Researcher: The target is a DUF177 domain-containing protein from Mycoplasmatota, with this sequence: MKWTIHELKKKVYSDNEIDQVIDLKAFLSDDFVDLIDISSTSIKGYYEYIKAEDVYAFYLKVQTILTMLCSITLKEVKINLDFDTDLYFSETNDDDDIHLIEGITIDLNPYIFSEIITEKPMRVISPDADKEFHEEKDTIDETEVLENSPFAKLKK

The starting design is a 76-residue helical minibinder: MDLKKYLKKMIKKLEKLSSSKRGKKIVKKFKRWMEQILKEDETEDEYNIKIIESYFNQFEKVLKFYKKRKFFKKID

Predicted starting complex, target first:
């Protein structure tokens, strides 16, 4: 989801609505141990140009489905995300909350992916995992765990 | 290694990268999640430790992406 600054300036008063489906799968990497997949992502909203600040402001509703791993059983769980976000870009304004435009193009895709990583749950638990967790917890010797280290589980 | 000391070091690294309101929001979310994991799961599972490290790497990558754009402008 990418525009030139020229396109944005030309359309801002007549066609500033955003309604697109994007593919963010290319941003998935091995760093995302519990994030297996991301569906087609729906982006709906609009943008404006704030002339006084020289800022392009994007107001977006993001909808997607994540496939994540259950923290206990490692089973796949589908997670629905539906959230709003604001993204700000400028050629000249160097405020820490405003992203600088590289060249003549604004590409929202990497920023939208970063918002999804921020908004997703940090862990997921399936109903089956809740039963297994209780059984495993009953067998753990609390004294041994505390004495060995805060990372006693890493001894496996 | 002391788990609390390890997590504090991770948080300090992320805070060093977070100058924007969005960067500070990411650090706040990481702190809240770390507290939840330590309270609920007691980090007794090797998989949970790997997840903690994965999220640190994810957020560090995001924050470096935002800072890199600002940093490159100053160099050029």
């Amino acid at each position: 989801m990418k525009w030139t600054i020229h396109e944005l300036k030309k359309k801002v008063y007549s066609d500033n609505e955003i309604d697109q489906v994007i593919d963010l799968k290319a941003f998935l990497s091995d760093d995302f141990v519990d994030l297996i997949d991301i569906s087609s992502t729906s982006i709906k909203g609009y943008y404006e140009y704030i002339k006084a600040e020289d800022v392009y402001a994007f107001y977006l509703k993001v909808q997607t489905i994540l496939t994540m791993l259950c923290s206990i059983t490692l089973k796949e769980v589908k997670i629905n995300l539906d959230f709003d976000t604001d993204l700000y870009f400028s050629e000249t304004n160097d405020d820490d909350d405003i992203h600088l435009i590289e060249g003549i193009t604004i590409d929202l895709n990497p920023y939208i992916f970063s918002e999804i990583i921020t908004e997703k749950p940090m862990r997921v638990i399936s109903p089956d995992a809740d039963k297994e967790f209780h059984e495993e917890k009953d067998t753990i010797d609390e004294t041994e765990v505390l004495e060995n280290s805060p990372f006693a589980k890493l001894k496996k | 290694m002391d788990l609390k000391k390890y997590l504090k070091k991770m948080i300090k690294k992320l805070e060093k990268l977070s100058s924007s309101k969005r960067g500070k929001k990411i650090v706040k979310k990481f702190k809240r999640w770390m507290e939840q994991i330590l309270k609920e799961d007691e980090t007794e599972d090797e998989y949970n430790i790997k997840i903690i490290e994965s999220y640190f790497n994810q957020f560090e990558k995001v924050l470096k992406f935002y800072k890199k754009r600002k940093f490159f402008k100053k160099i050029d």

Where does it sit?

Modeller: Across the target helix running from Pro110 to Glu119, and the following loop, which carries Met122. Acidic target loops around Asp31 and Asp96 flank the site. The binder's second and third helices supply most of the contacts. All structures and outcomes here come from computation, not measurement.

Researcher: Call the best design so far the parent. What does Leu3Arg/Glu42Lys/Val62Ala/Tyr66Phe do to it?

Modeller: Binder Val62 rests on target Ser114, and Tyr66 on target His99 and Tyr111; Leu3 and Glu42 have no stable partners. Predicted affinity decreases, and the mutant has no reliable placement. A smaller side chain at 62 or the missing hydroxyl at 66 may be responsible, but the swaps cannot be separated.

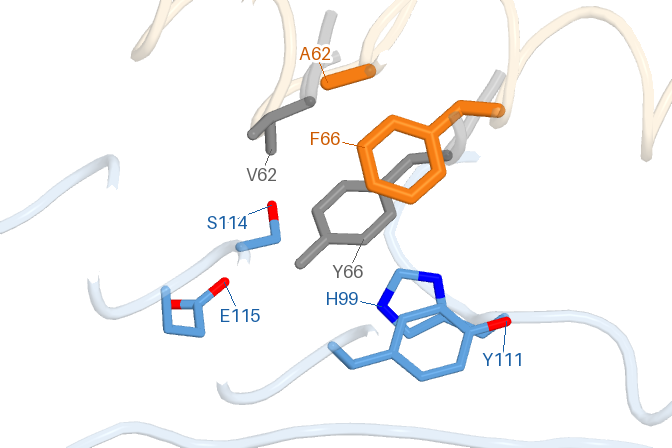
Tyr66Phe and Val62Ala near target His99, Tyr111, Ser114 and Glu115, with old side chains gray, new ones orange and target residues blue. These views use one predicted model apiece and draw its polar contacts as dashes; the description keeps to bonds found in a majority of the models.

Researcher: What about Tyr55Leu/Phe59Lys/Phe65Ala/Arg69Asn?

Modeller: Binder Tyr55 hydrogen-bonds to target Asp34 and the Met122 loop. Phe59 covers target Ile117 and Met122, Phe65 covers target Pro110 and Tyr111, and Arg69 pairs with target Glu102. This mutant is less likely to bind, by the model, and its position is uncertain. Plausibly, it suffers from losing hydrogen bonds at 55 while putting charge against a hydrophobic patch at 59.

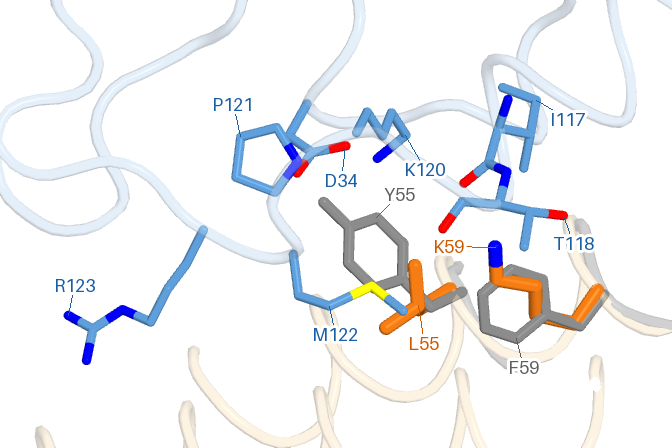
Tyr55Leu and Phe59Lys, overlaid on the parent's pose, with target Asp34, Ile117, Lys120 and Met122.

Researcher: And Arg22Gln/Tyr55Gln/Gln58Arg/Lys73Arg?

Modeller: Besides Tyr55's bonds, this involves Arg22's salt bridge to target Glu115, Gln58's contact with target Phe32 and Ile117, and Lys73's with target Leu100. Predicted affinity is about the same. The binder shifts, with Gln22 hydrogen-bonding to target Glu115 and Thr118, and Gln55 to target Asp34, Lys120 and the Met122 backbone. Both new arginines keep the old packing, so the replacements seem to cover similar roles.

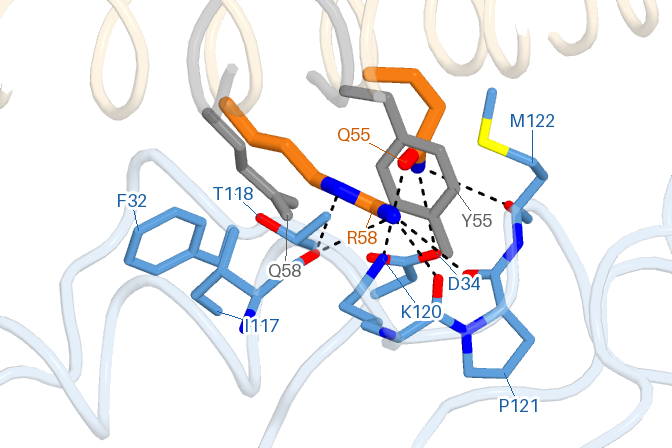
Tyr55Gln and Gln58Arg with target Phe32, Asp34, Lys120 and Met122.

Researcher: How does Met1Ser/Tyr6Gln/Lys70Trp/Lys73Gln fare?

Modeller: Only the lysines have partners, Lys70 bridging to target Asp96 and Lys73 touching target Leu100. The predicted effect is neutral. None of the new residues holds a contact, suggesting those interactions are dispensable, though a new hydrogen bond from binder Tyr66 to target Glu115 may compensate.

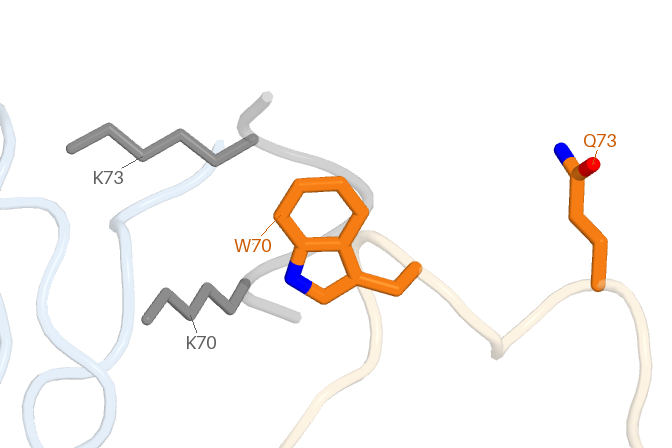
Lys73Gln and Lys70Trp, with the parent overlaid on the mutant's pose and no target residue nearby.

Researcher: What of Met1Gln/Tyr6Val?

Modeller: Neither original residue engages the target, and predicted affinity holds steady. The replacements also stay out of the interface, probably explaining the tolerance.

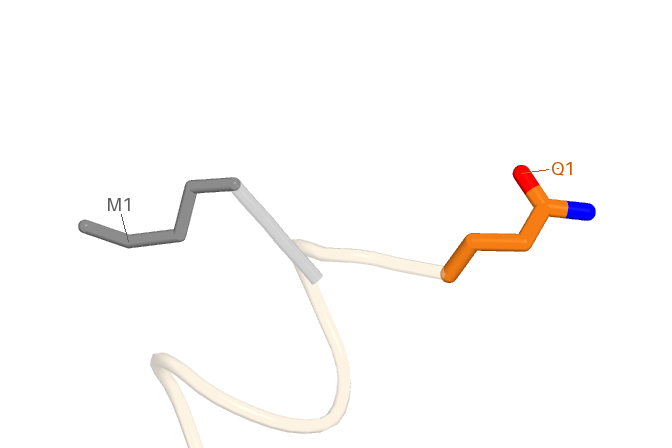
Met1Gln, with the parent overlaid on the mutant's pose and no target residue in range.

Researcher: And Lys29Asn/Gln58Arg?

Modeller: Binder Lys29 hydrogen-bonds to the target backbone at Thr118, Glu119 and Lys120; Gln58 lies against target Phe32 and Ile117. Predicted affinity is lower, with no dependable pose. Since Gln58Arg is tolerated in another combination, suspicion falls on asparagine, which may be too short to reach that backbone.

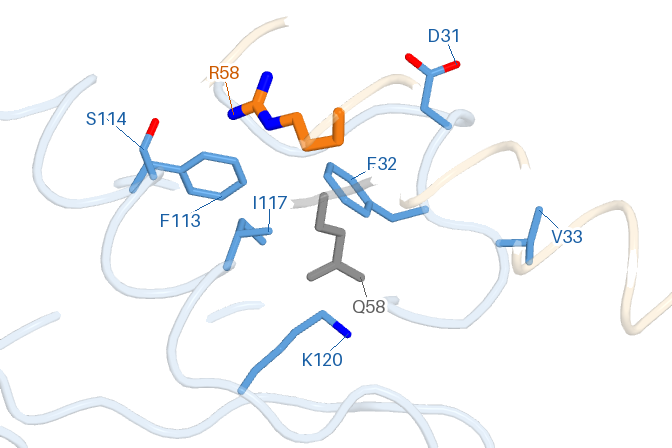
Gln58Arg with target Phe32, Ile117 and Lys120.

Researcher: What happens with Ile37Leu/Phe65Ser?

Modeller: Binder Ile37 has no lasting contact, while Phe65 sits on target Pro110 and Tyr111. The mutant is about as likely to bind, by the model. Ser65 only grazes target His99 and Tyr111, and the binder resettles, gaining some contacts and losing others. The ring appears nonessential in this parent.

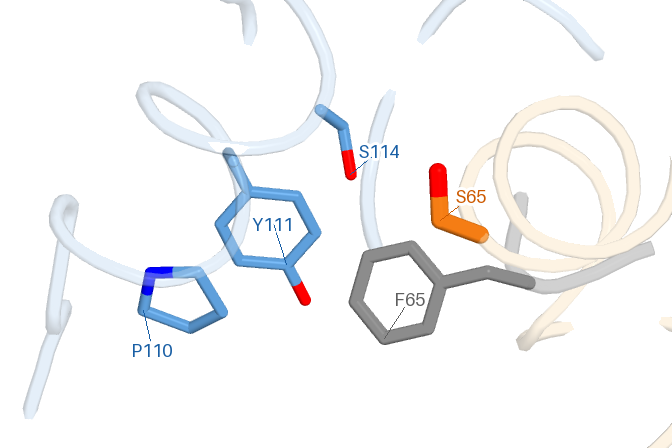
Phe65Ser with target Pro110, Tyr111 and Ser114.

Researcher: And Trp33Tyr/Ile37Gln?

Modeller: Of these binder residues, only Trp33 touches the target, at Met122. Predicted affinity is essentially unchanged. Tyr33 keeps that contact and Gln37 brushes target Arg123, although salt bridges to target Arg123 and Glu102 disappear. A smaller aromatic ring seems sufficient.

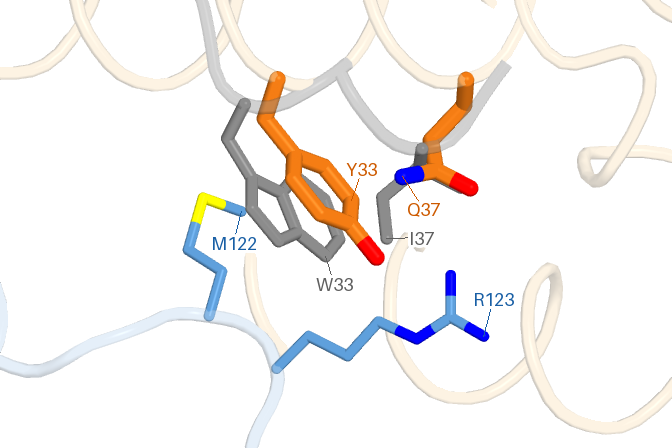
Trp33Tyr and Ile37Gln with target Met122 and Arg123.

Researcher: What does Glu40Leu do alone?

Modeller: Binder Glu40 forms a salt bridge with target Arg123. The swap has a neutral predicted effect. Leucine finds no stable partner, so the bridge probably contributes little, as is common for charge pairs exposed to water.

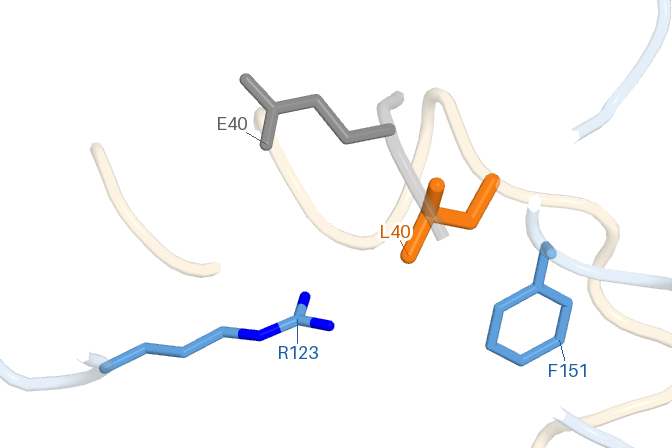
Glu40Leu near target Arg123 and Phe151, with the parent overlaid on the mutant's pose.

Researcher: And Arg22Lys?

Modeller: Binder Arg22 pairs with target Glu115 and hydrogen-bonds to the backbone of target Asp86. Predicted affinity increases greatly, and this mutant becomes the parent. Lysine keeps those interactions and adds a hydrogen bond to target Thr85. As the pose shifts, binder Tyr66 bonds to target Glu115, while binder Lys25 loses its bridge to target Glu119. Lysine's compact charged tip may fit between the target's strand and helix better than arginine's broad one.

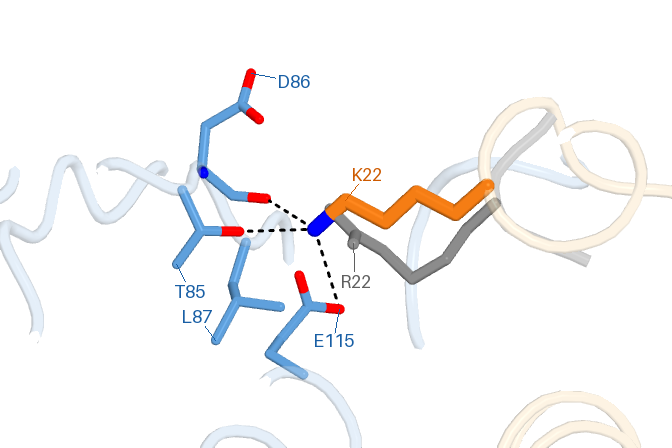
Arg22Lys with target Thr85, Asp86, Leu87 and Glu115.

Researcher: How about Ser19Lys/Trp33Tyr/Gln36Glu/Arg69Lys?

Modeller: Ser19 touches target Asp96, Trp33 target Met122, and Arg69 target Glu102 and Tyr111; Gln36 is unengaged. Predicted affinity stays level. Lys19 and Tyr33 retain their predecessors' partners, while Lys69 bonds instead to the backbone of target Leu100. These contacts appear interchangeable.

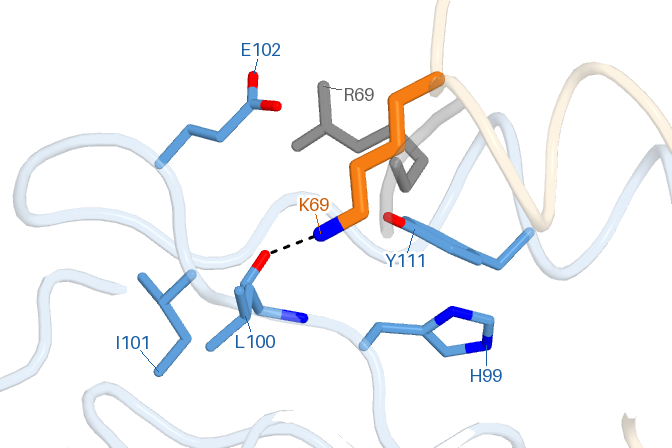
Arg69Lys near target Leu100, Glu102 and Tyr111, with the parent overlaid on the mutant's pose.

Researcher: And Lys22Gln/Lys29Leu/Phe59Ala/Arg69Phe?

Modeller: Binder Lys22 links target Thr85, Asp86 and Glu115. Lys29 bonds to target Thr118's backbone and, like Phe59, touches target Met122; Arg69 meets target Glu102 and Tyr111. The predicted effect is strongly negative, and no trustworthy pose emerges. Glutamine at 22 is tolerated in an earlier mutant, but here it replaces the favored lysine. Lost hydrogen bonding at 29 and lost bulk at 59 may compound that.

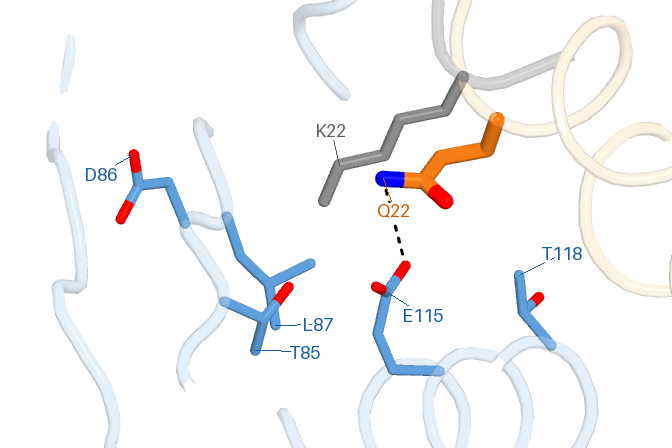
Lys22Gln with target Thr85, Asp86, Glu115 and Thr118.

Researcher: What comes of Lys29Arg/Lys74Glu?

Modeller: Binder Lys29 contacts target Thr118 and Met122, while binder Lys74 has no regular partner. Predicted affinity is higher, and both swaps carry forward. Arg29 bonds to the target backbone at Lys120 as well as Thr118, and binder Lys22 gains a salt bridge to target Asp86. Glu74 remains unengaged, so arginine's reach and extra hydrogen-bond donors are the likelier cause, though neither swap is isolated.

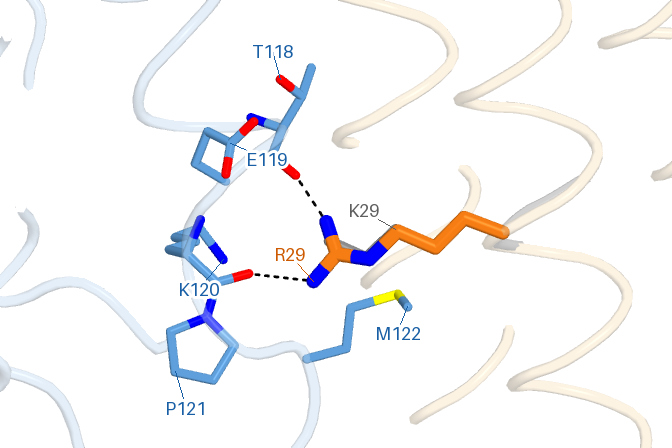
Lys29Arg with target Thr118, Lys120 and Met122.

Researcher: And Ile49Arg/Phe65His?

Modeller: Binder Ile49 makes no consistent target contact; Phe65 rests on target Pro110 and Tyr111. By the model, this mutant is much less likely to bind. His65 keeps those partners and Arg49 gains none, but the binder shifts and its Arg29 loses contact with target Met122. The contacts don't explain so large a drop. With serine tolerated at 65 earlier, Arg49 might be disturbing the binder's own packing, but histidine cannot be excluded.

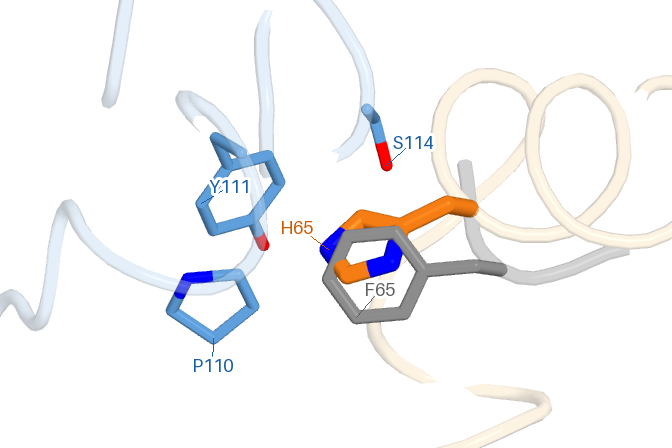
Phe65His with target Pro110, Tyr111 and Ser114.

Researcher: What about Asp2Ser/Tyr55Asn/Arg69Glu/Glu74Ile?

Modeller: In this parent, Tyr55 bonds to target Asp34 and leans on target Met122. Arg69 only skims target His99, Leu100 and Tyr111, and the other two lack partners. The predicted effect is positive, making this the parent. Asn55, the only replacement in steady contact, hydrogen-bonds to target Met122's backbone. Binder Ile51 settles against target Val33 and Asp34, and binder Tyr47 against target Leu74. A smaller polar residue at 55 may let the helix seat closer, although the gain belongs to all four swaps together.

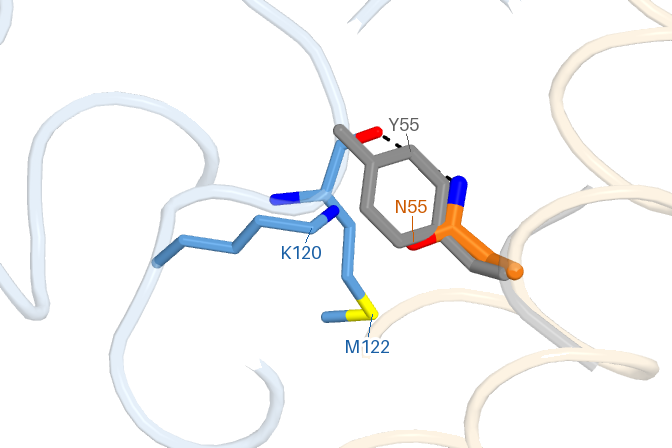
Tyr55Asn near target Lys120 and Met122, with the earlier parent overlaid on the mutant's pose.

Researcher: And Glu46Lys?

Modeller: Binder Glu46 has no persistent target contact. Predicted affinity decreases, so the parent stays. Lys46 reaches target Phe133, and the shifted binder gains hydrogen bonds elsewhere, but its Tyr47 leaves target Leu74 and its Ile51 leaves target Val33. That hydrophobic packing may be worth more than the added polar contacts.

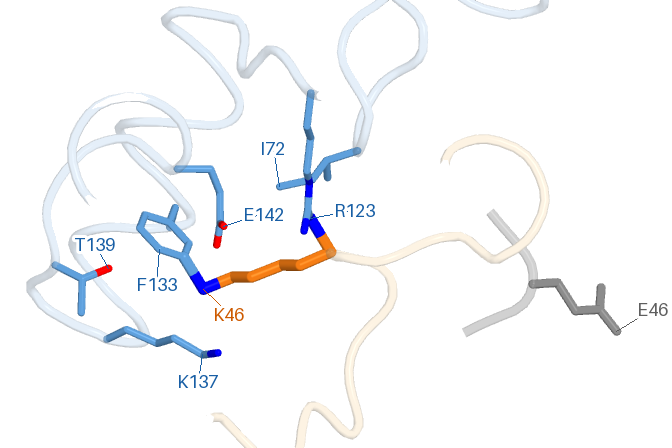
Glu46Lys near target Ile72, Arg123 and Phe133, with the parent overlaid on the mutant's pose.

Researcher: Which design is best overall?

Modeller: The one carrying Asp2Ser/Arg22Lys/Lys29Arg/Tyr55Asn/Arg69Glu/Lys74Ile, whose predicted affinity is far higher than the starting design's. Its sequence is: MSLKKYLKKMIKKLEKLSSSKKGKKIVKRFKRWMEQILKEDETEDEYNIKIIESNFNQFEKVLKFYKKEKFFKIID

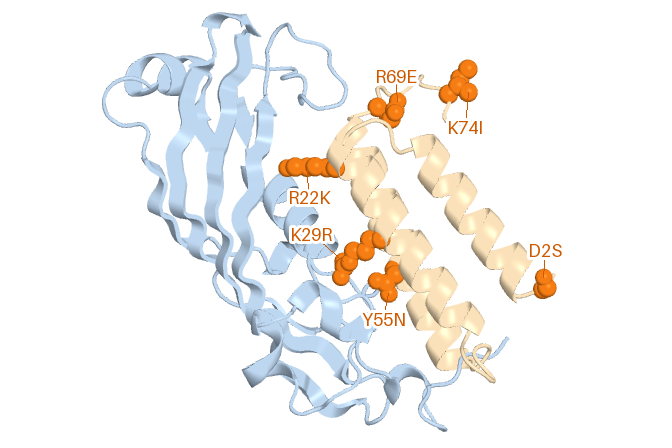
The final complex, with the target pale blue, the binder pale orange and side chains that differ from the start as orange spheres.

Researcher: What does this target want from a binder?

Modeller: Most clearly, the predictions favor lysine at binder position 22, joining target Thr85, Asp86 and Glu115. On evidence from combined swaps, they also favor arginine at 29 and a small polar residue, asparagine, at 55, both bonding to the target backbone between Thr118 and Met122.

Hydrophobic contacts accompany these in the best model: binder Phe59 on target Ile117 and Met122, an aromatic at 33 on that methionine, binder Val62 and Tyr66 along the target helix, and binder Tyr47 and Ile51 on target Leu74 and Val33. Salt bridges from binder positions 40, 69 and 70 look optional.

The predictions argue against lysine at 46. Less certainly, because other swaps accompany them, they disfavor short or nonpolar residues at 29, charged or tiny ones at 59, and the pairs Val62Ala/Tyr66Phe and Ile49Arg/Phe65His.